User: Which surface does this antibody Fv cover? Its target is a HigA family addiction module antidote protein from an unclassified Stenotrophomonas.

Target: MSNVTSLLPVRPGTFLVEKYMVPMGISIDELATDLRVSPALVADIIAGRKGVSAETAMRLGRYFRTTYQFWFQMQLDYDMHDARIKYADSVDRIEPMEGRKVPPSADVLRFRR

Starting design: VH: DVQLQESGPSLVKPSQTLSLTCSVTGDLSRFFYLSWIRKFPGNRLEYMGYVIVFGDTHYNPSLKSRISITRDTSKNQYYLDLNSVTTEDTATYYCANSVRAYWGQGTLVTVSA VL: DIVLTQSPATLSVTPGNSVSLSCRASQSIEQGLHWYQQKSHESPRLLIKAAEKRVSGIPSRFSGSGSGTDFTLSINSVETEDFGMYFCQQGYTKPATFGGGTKLEIK

The two are predicted to dock like this:
């Protein structure tokens, strides 16, 4: 018997509802107005039909006084956990590339900035 | 706008399970949680628990071993079960929604032999 | 559990006068305090959420203030329809809890 389960990442919509909307009495329409987004987007995030995009993460971070990365990282952690559950078997069938030298420097592969 | 209506028996015998239904009608596009609250004789209010429509159920720890909140989304009904009742569970039971601005009319349940 | 202590238990007021109702939390709940009114034979009605945000449709004579542990509901120029019970409630720390209530009655 396992003595410890892995920490399960929280879906951002769940965190939003449980940490802010329910305790503080925030409605979907009020939040949408304050974030300057559609109520449908807020409803979709709450329901899990849509994830939090980088843009939405910036709006949430601004509004709730978190870093922008806070919401986006939470989405990333959730997506990776969800993907491991759903796709581990099919991903395991991919054979790693062998004998290949280390790819060119990251400077060659990154977008110019 | 959402309308809420509690229904169920008005009299329950000690040691039985109290079972209530909250029927939800109206515009459900903004409906994302429902809570159960009871008012004892003497005007004391107790927050029993809540369910996030697309998420988890949360219970007051004082009721944790006895309470269950479930739902049937096809009927838009939410159910409260409180098992092993005593006369101390006599109260008016309410369901509430949407930043608790929408409450049912309440239903008095008396626990008596 | 967070205990909310409301005072006074009963407040008698002549219509037209202003009153303040107190709610004190046993530990900080920041601004996670909500105010309800309940008249006889009616369901509770949310007046103020998050300490100071008046709910749509609530008359402007109602206002809320406070943060941390000390909270106040103010009613400027009480009207006859304002008499009844007033409850504070917090959901900041689980489980959510209610205060014992203040009865506002005609003097």
């Amino acid at each position: 018997m396992s003595n410890v389960t892995s920490l399960l990442p929280v879906r951002p919509g769940t965190f939003l509802v449980e940490k802010y909307m329910v305790p503080m009495g925030i409605s979907i329409d009020e939040l949408a107005t304050d974030l300057r987004v559609s109520p449908a987007l807020v409803a979709d995030i709450i329901a899990g039909r849509k994830g939090v995009s980088a843009e939405t993460a910036m709006r949430l971070g601004r509004y709730f006084r978190t870093t922008y990365q806070f919401w986006f990282q939470m989405q990333l952690d959730y997506d990776m956990h969800d993907a491991r559950i759903k796709y581990a078997d099919s991903v395991d069938r991919i054979e790693p590339m062998e004998g290949r030298k280390v790819p060119p420097s990251a400077d060659v592969l990154r977008f110019r900035r | 706008d959402v309308q809420l209506q509690e229904s169920g028996p008005s009299l329950v015998k000690p040691s039985q399970t109290l079972s209530l239904t909250c029927s939800v009608t109206g515009d459900l596009s903004r409906f994302f949680y429902l809570s159960w609250i009871r008012k004892f004789p003497g005007n004391r209010l107790e927050y029993m628990g809540y369910v996030i429509v697309f998420g988890d159920t949360h219970y007051n720890p004082s009721l944790k071993s006895r309470i269950s909140i479930t739902r049937d989304t096809s009927k838009n009904q939410y159910y409260l079960d409180l098992n092993s009742v005593t006369t101390e569970d006599t109260a008016t039971y309410y369901c509430a929604n949407s930043v608790r601005a929408y409450w049912g009319q309440g239903t008095l349940v008396t626990v008596s032999a | 559990d967070i205990v909310l202590t409301q005072s006074p238990a009963t407040l008698s007021v002549t219509p037209g006068n202003s009153v303040s109702l107190s709610c004190r939390a046993s530990q900080s709940i920041e601004q996670g305090l909500h105010w309800y009114q309940q008249k006889s034979h009616e369901s509770p009605r949310l007046l103020i959420k998050a300490a100071e945000k008046r709910v749509s449709g609530i008359p402007s004579r109602f206002s809320g203030s406070g943060s941390g542990t000390d909270f106040t509901l103010s009613i400027n120029s009480v009207e006859t329809e304002d008499f009844g019970m007033y409850f504070c409630q917090q959901g900041y720390t689980k489980p959510a809890t209610f205060g014992g209530g203040t009865k506002l009655e005609i003097k």

Advisor: It covers a largely helical patch, with hydrophobic target residues such as Val17, Met21 and Ile28 among charged ones such as Arg11, Glu18 and Asp29. All structures and outcomes here are computed, so experiments might show otherwise. HC and LC mark the binder's heavy and light chain residues, and unmarked residues are the target's. Numbering is sequential along each chain.

User: HC Ile52 touches Val17 and Glu18, while HC Phe54 touches Ala47 and hydrogen-bonds through its backbone to Arg11. Is binding worse or better with HC p.Ile52Leu and HC p.Phe54Asn?

Advisor: Better, by prediction, so this mutant becomes the running best. HC Leu52 rests on Thr14 and Val17. HC Asn54 touches Arg11 and Ala47 and hydrogen-bonds to Thr14 and the Ile46 backbone. At Glu18, HC Tyr50 replaces HC His58 as hydrogen-bond partner, and the like charge of HC Asp56 is no longer close. Better polar pairing may explain the gain, though neither mutation is isolated.

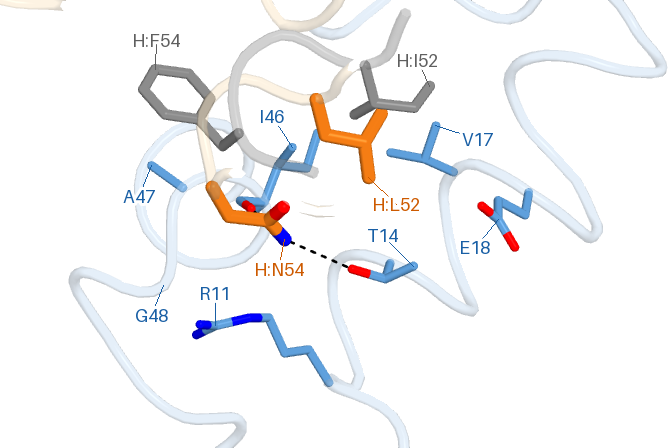
HC p.Ile52Leu and HC p.Phe54Asn, old side chains gray and new ones orange, with target residues including Arg11, Thr14, Val17 and Ile46 in blue. Dashes in these pictures mark polar contacts in a single prediction; the discussion ignores those that don't recur across predictions.

User: HC Thr57 only grazes Glu18. How would you describe the impact of HC p.Thr57Leu on binding?

Advisor: Negligible, the predictions suggest. HC Leu57 makes no lasting contact, which probably explains it. The running best stands.

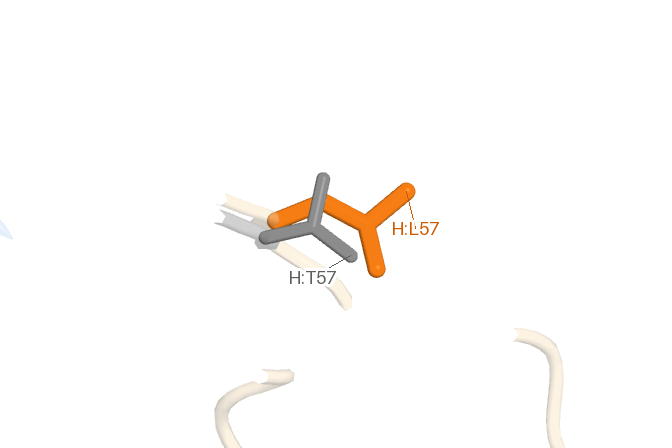
HC p.Thr57Leu, with no target residue near enough to draw.

User: HC Arg30 lies against Ile28, Asp29 and Pro39 and salt-bridges Asp29, while HC Phe31 has no stable contact. Is the mutant with HC p.Arg30Lys and HC p.Phe31Leu worth pursuing?

Advisor: No, it is predicted to bind worse. HC Lys30 keeps the salt bridge but loses Ile28 and Pro39. Arginine may supply packing as well as charge, although an indirect cost from HC Leu31 is possible.

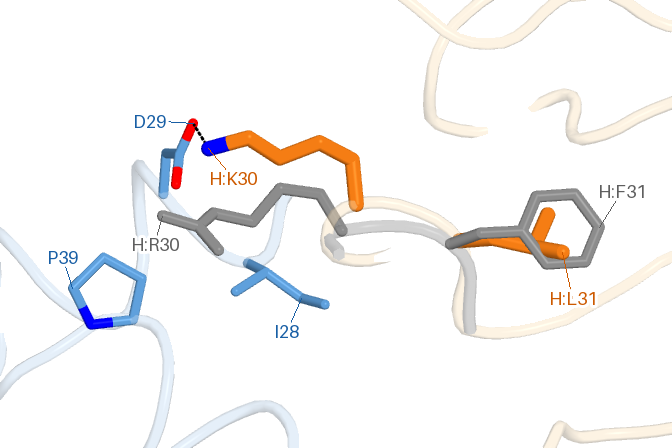
HC p.Arg30Lys and HC p.Phe31Leu with target Ile28, Asp29 and Pro39.

User: HC Tyr50 hydrogen-bonds to Glu18, while HC Asp56 salt-bridges Arg11 and hydrogen-bonds to Thr14. What is the expected binding outcome of HC p.Tyr50Leu with HC p.Asp56Ser?

Advisor: Diminished binding is expected. HC Leu50 loses hold of the target, and HC Ser56 merely brushes Thr14 and Glu18. HC Asn54 also loses Arg11 and Ile46, and LC Lys94 stops packing against Glu18. Together, the mutations seem to dismantle a polar network.

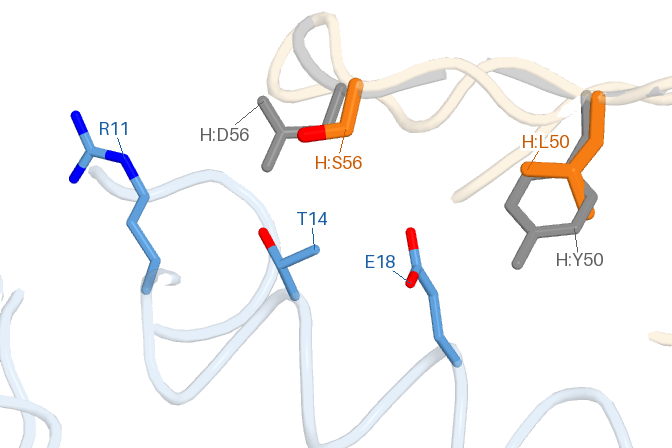
HC p.Tyr50Leu and HC p.Asp56Ser with target Arg11, Thr14 and Glu18.

User: LC Gly32 skims Pro23 and Met24, while LC His34 touches Met24 and hydrogen-bonds to the Pro23 backbone. Give me a call on LC p.Gly32Thr with LC p.His34Tyr: keep, cut, or indifferent?

Advisor: Indifferent; predicted binding is flat, and neither is carried forward. LC Thr32 meets Pro23 and Met24, while LC Tyr34 bonds to the backbone of Val22 and Gly25. The new contacts may simply offset those lost.

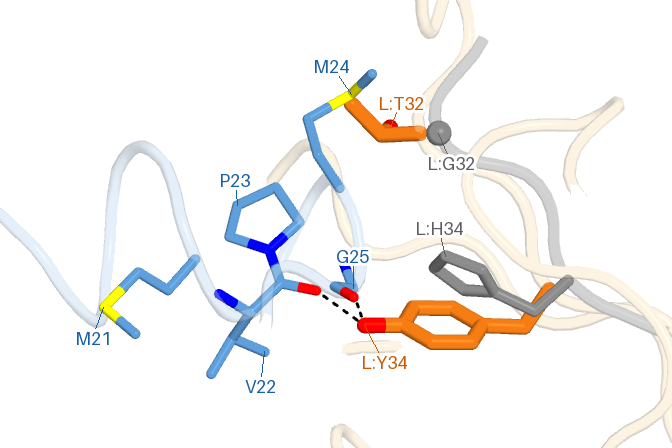
LC p.Gly32Thr and LC p.His34Tyr with target Met21 through Gly25.

User: HC Leu52 rests on Thr14 and Val17. Describe how the HC p.Leu52Gln mutant binds compared with the running best.

Advisor: It is predicted to bind more weakly. HC Gln52 keeps those partners and adds a hydrogen bond to the Thr14 backbone, but HC Asn54 loses Arg11 and Ile46, and HC Asp56 loses its salt bridge. A polar amide here apparently unsettles its neighbours.

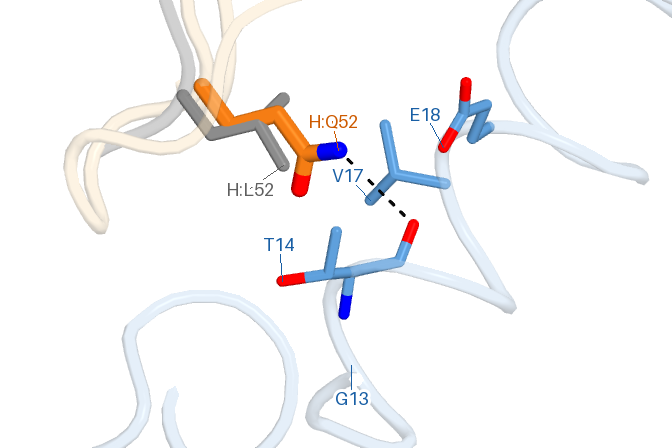
HC p.Leu52Gln with target Gly13, Thr14, Val17 and Glu18.

User: LC Gly91 hardly reaches Pro23, and LC Tyr92 skims Pro23 and Met24. Is binding worse or better with LC p.Gly91Lys and LC p.Tyr92Met?

Advisor: Neither; computed binding is about unchanged, and the running best stays. LC Lys91 touches Val22 and bonds to its backbone, while LC Met92 lies against Pro23 and Met24. The contacts don't explain the lack of gain.

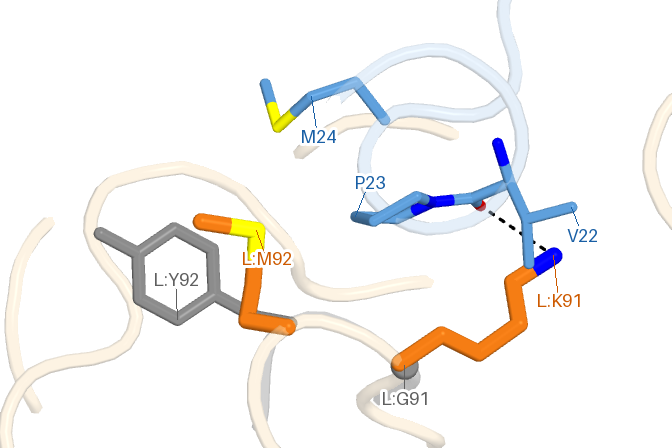
LC p.Gly91Lys and LC p.Tyr92Met with target Val22, Pro23 and Met24.

User: HC Val53 touches Ala47, and LC Gly91 still grazes Pro23. How would you describe the impact of HC p.Val53Thr with LC p.Gly91Ala?

Advisor: Positive, the predictions suggest, making this the running best. HC Thr53 keeps Ala47, and LC Ala91 now meets Val22. The added methyl may fill a small hydrophobic gap, but either mutation could be responsible.

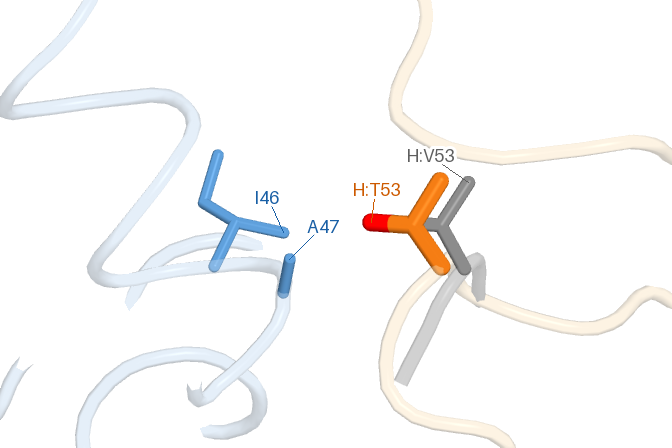
HC p.Val53Thr with target Ile46 and Ala47.

User: HC Thr53 sits against Ala47, and LC Gly32 skims Pro23 and Met24. Is the mutant with HC p.Thr53Asp and LC p.Gly32Ser worth pursuing?

Advisor: No, it is predicted to bind far worse. HC Asp53 keeps Ala47 and salt-bridges Arg49, LC Ser32 bonds to the Pro23 backbone, and LC Lys94 loses its packing against Glu18. These contacts hardly explain so large a drop, though stripping water from the aspartate could be costly.

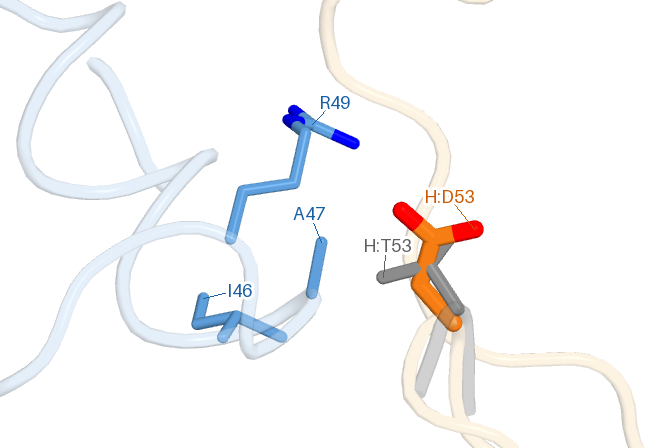
HC p.Thr53Asp with target Ile46, Ala47 and Arg49.

User: HC Asp56 pairs with Arg11 and Thr14, while LC Gly32 grazes Pro23 and Met24. What is the expected outcome of HC p.Asp56Tyr with LC p.Gly32Met?

Advisor: Probably diminished binding, as modelled. HC Tyr56 lies against Thr14 and Glu18, and LC Met32 against Pro23. HC Tyr50 and LC Lys94 lose packing with Glu18, and LC Ala91 shifts from Val22 to Pro23. Giving up the aspartate's salt bridge and hydrogen bond plausibly contributes.

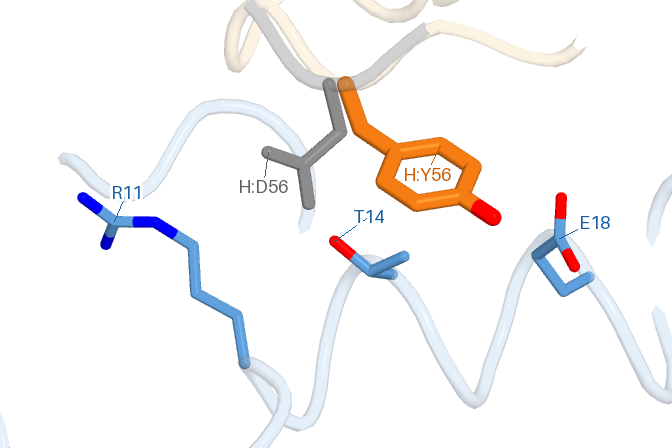
HC p.Asp56Tyr with target Arg11, Thr14 and Glu18.

User: HC Leu52 contacts Thr14 and Val17, and LC Ala50 just brushes Met24. Give me a call on HC p.Leu52Phe with LC p.Ala50Val: keep, cut, or indifferent?

Advisor: Cut; predicted binding worsens greatly. HC Phe52 keeps the same partners and LC Val50 meets Met24, but HC Thr53 loses Ala47, and HC Asn54 loses Arg11 and Ile46. The ring may displace the loop, echoing glutamine there, though the LC mutation could share the blame.

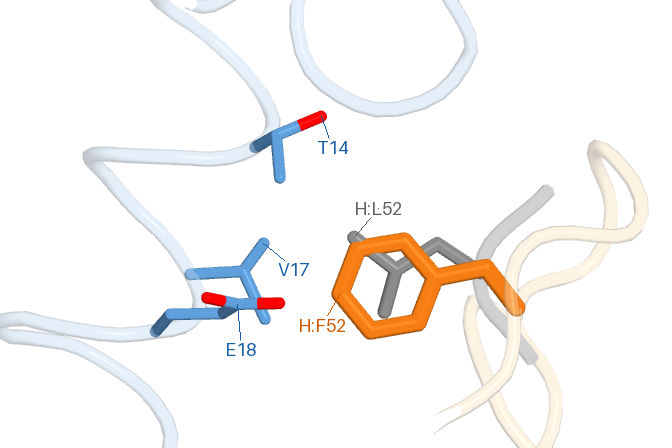
HC p.Leu52Phe with target Thr14, Val17 and Glu18.

User: HC Phe32 touches Val17, Met21, Ile28 and Ile46, while LC Gly32 skims Pro23 and Met24. Describe how the mutant with HC p.Phe32Asn and LC p.Gly32Pro compares with the running best.

Advisor: It is predicted to bind far more weakly. HC Asn32 loses Val17 and Met21, HC Asn54 loses Arg11 and Ile46, and the HC Asp56 salt bridge breaks. LC Pro32 meets Pro23 and Met24. A small amide probably cannot cover the hydrophobic cluster, although proline may also strain its own loop.

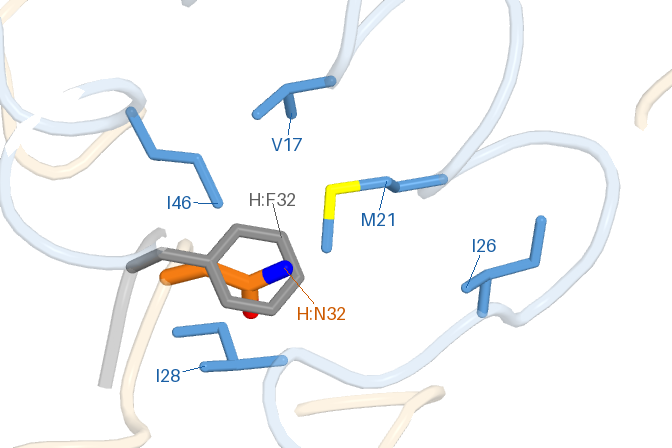
HC p.Phe32Asn with target Val17, Met21, Ile28 and Ile46.

User: LC His34 engages Met24 and the Pro23 backbone, and LC Tyr92 grazes Pro23. Is binding worse or better with LC p.His34Tyr and LC p.Tyr92Asp?

Advisor: Neither; predicted binding is much the same, so these are left behind. LC Tyr34 again bonds to the Val22 and Gly25 backbone, LC Asp92 stays marginal, and LC Gln31 settles against Met24. This stretch of backbone seems to accept either histidine or tyrosine.

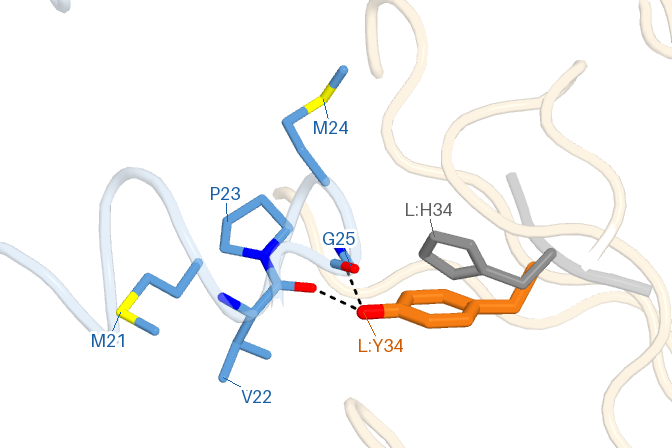
LC p.His34Tyr with target Met21 through Gly25.

User: HC Arg100 scarcely reaches Asp29, and LC Gln31 scarcely reaches Met24. How would you describe the impact of HC p.Arg100Tyr with LC p.Gln31Glu?

Advisor: Most likely negligible, as computed, and the running best holds. HC Tyr100 touches Ser27 and bonds to the Ile28 backbone, while LC Glu31 remains peripheral. Why the added contacts bring no gain is unclear.

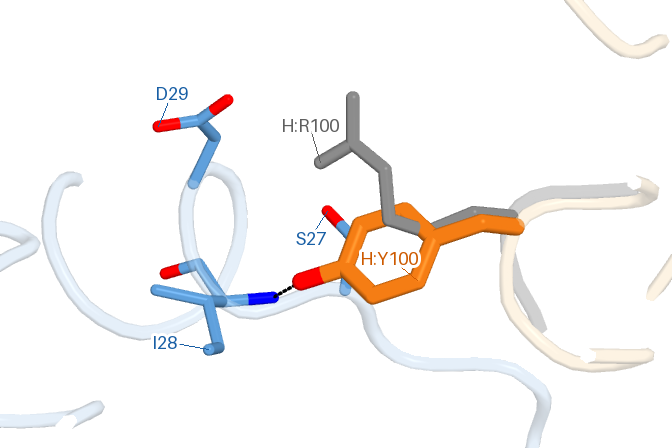
HC p.Arg100Tyr with target Ser27, Ile28 and Asp29.

User: LC Ala91 rests against Val22. Is the LC p.Ala91Ile mutant worth pursuing?

Advisor: No, modelled binding is far worse. LC Ile91 loses Val22 and only grazes Pro23. Packing also goes between HC Thr53 and Ala47 and between LC Lys94 and Glu18, suggesting a shifted pose. Since flexible lysine is tolerated in an earlier pair, branching near the backbone may matter more than size.

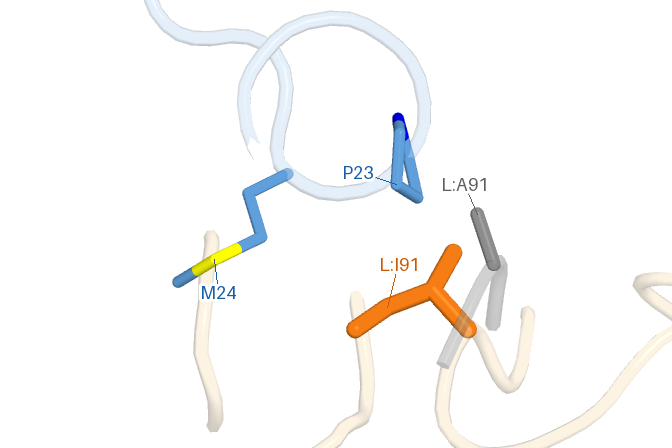
LC p.Ala91Ile with target Pro23 and Met24, the old binder overlaid on the new pose.

User: LC Val55 has no persistent target contact. What is the expected binding outcome of LC p.Val55Leu?

Advisor: Essentially unchanged binding is expected. LC Leu55 also stays clear of the target, presumably leaving little to alter. Valine remains.

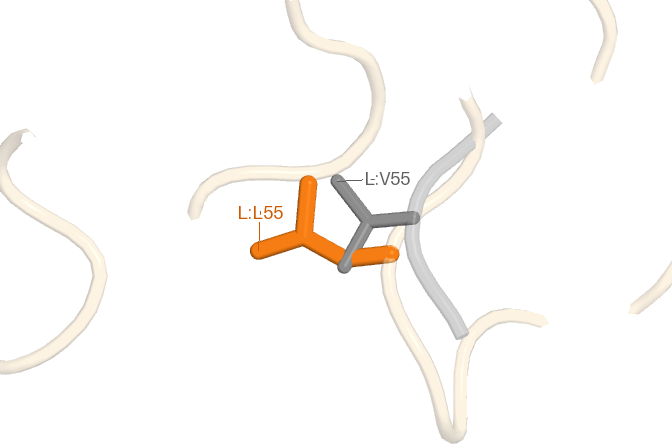
LC p.Val55Leu, with no target residue close enough to show.

User: HC Tyr33 leans on Val22. Give me a call on HC p.Tyr33Leu: keep, cut, or indifferent?

Advisor: Keep; predicted binding improves, and this becomes the running best. HC Leu33 only brushes Val17 and Val22, so contacts don't explain the gain. Relief of crowding is one possibility.

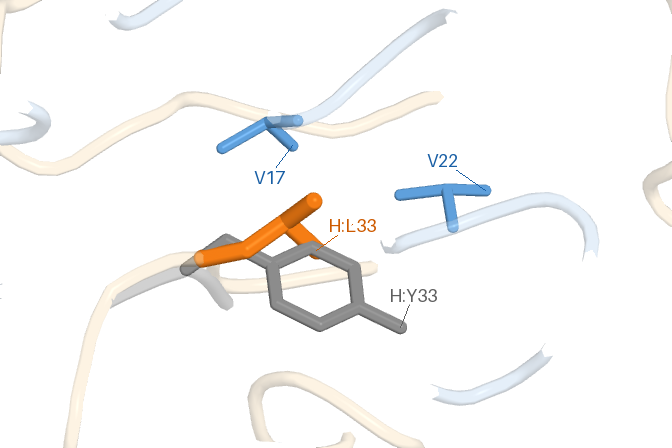
HC p.Tyr33Leu with target Val17 and Val22.

User: LC Ala91 touches Val22, and LC Lys94 lies against Glu18 in a salt bridge. Describe how the mutant with LC p.Ala91Val and LC p.Lys94His binds compared with the running best.

Advisor: More weakly, by prediction. LC Val91 touches Val22 and Pro23, but LC His94 has no stable contact, and LC His34 loses Pro23 and Met24. Both the missing salt bridge and valine's isoleucine-like branching could contribute.

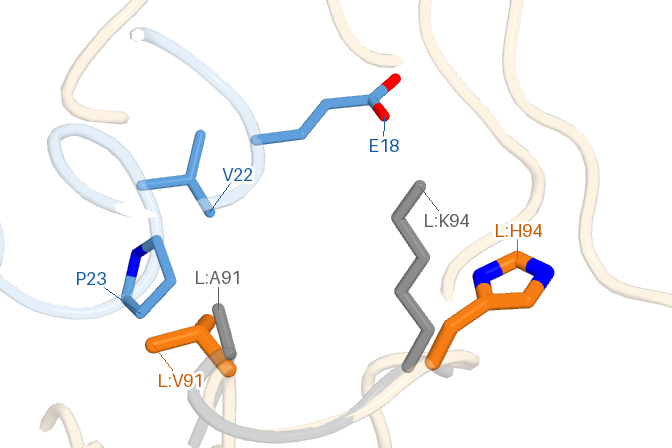
LC p.Ala91Val and LC p.Lys94His with target Glu18, Val22 and Pro23.

User: Which design is best overall?

Advisor: The one carrying HC p.Tyr33Leu, HC p.Ile52Leu, HC p.Val53Thr, HC p.Phe54Asn and LC p.Gly91Ala. It is predicted to bind far better than the start, with a confidently modelled interface.

Final design: VH: DVQLQESGPSLVKPSQTLSLTCSVTGDLSRFFLLSWIRKFPGNRLEYMGYVLTNGDTHYNPSLKSRISITRDTSKNQYYLDLNSVTTEDTATYYCANSVRAYWGQGTLVTVSA VL: DIVLTQSPATLSVTPGNSVSLSCRASQSIEQGLHWYQQKSHESPRLLIKAAEKRVSGIPSRFSGSGSGTDFTLSINSVETEDFGMYFCQQAYTKPATFGGGTKLEIK

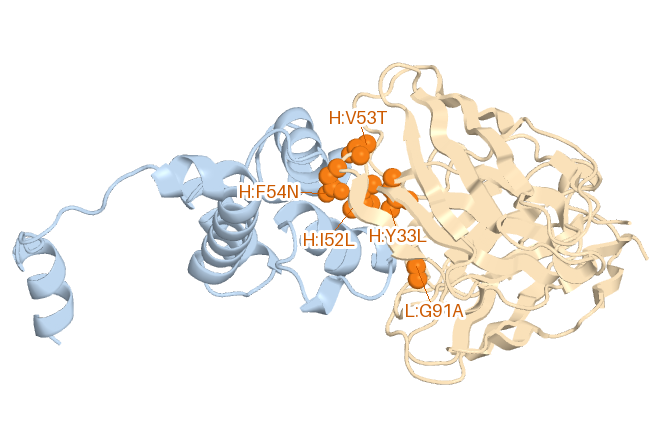
The final complex, target pale blue and binder pale orange, with side chains that differ from the start as orange spheres.

User: What does this target want from a binder?

Advisor: The predictions favor aromatic HC Phe32 over the hydrophobic cluster and aliphatic HC Leu52 against Thr14 and Val17. Around them, they favor matched polar partners: HC Asn54 and HC Asp56 at Arg11 and Thr14, HC Tyr50 and LC Lys94 at Glu18, and HC Arg30 at Asp29. Small, uncharged HC Thr53 and LC Ala91 suit their sites, and HC Leu33 is preferred to tyrosine. LC His34 and LC Lys49 hydrogen-bond to target backbone, with the latter, never varied, also pairing with Glu30.

Although much of the evidence comes from paired mutations, the predictions argue against glutamine or phenylalanine at HC 52, aspartate at HC 53, isoleucine or valine at LC 91, and new contacts that come at the expense of the existing polar network.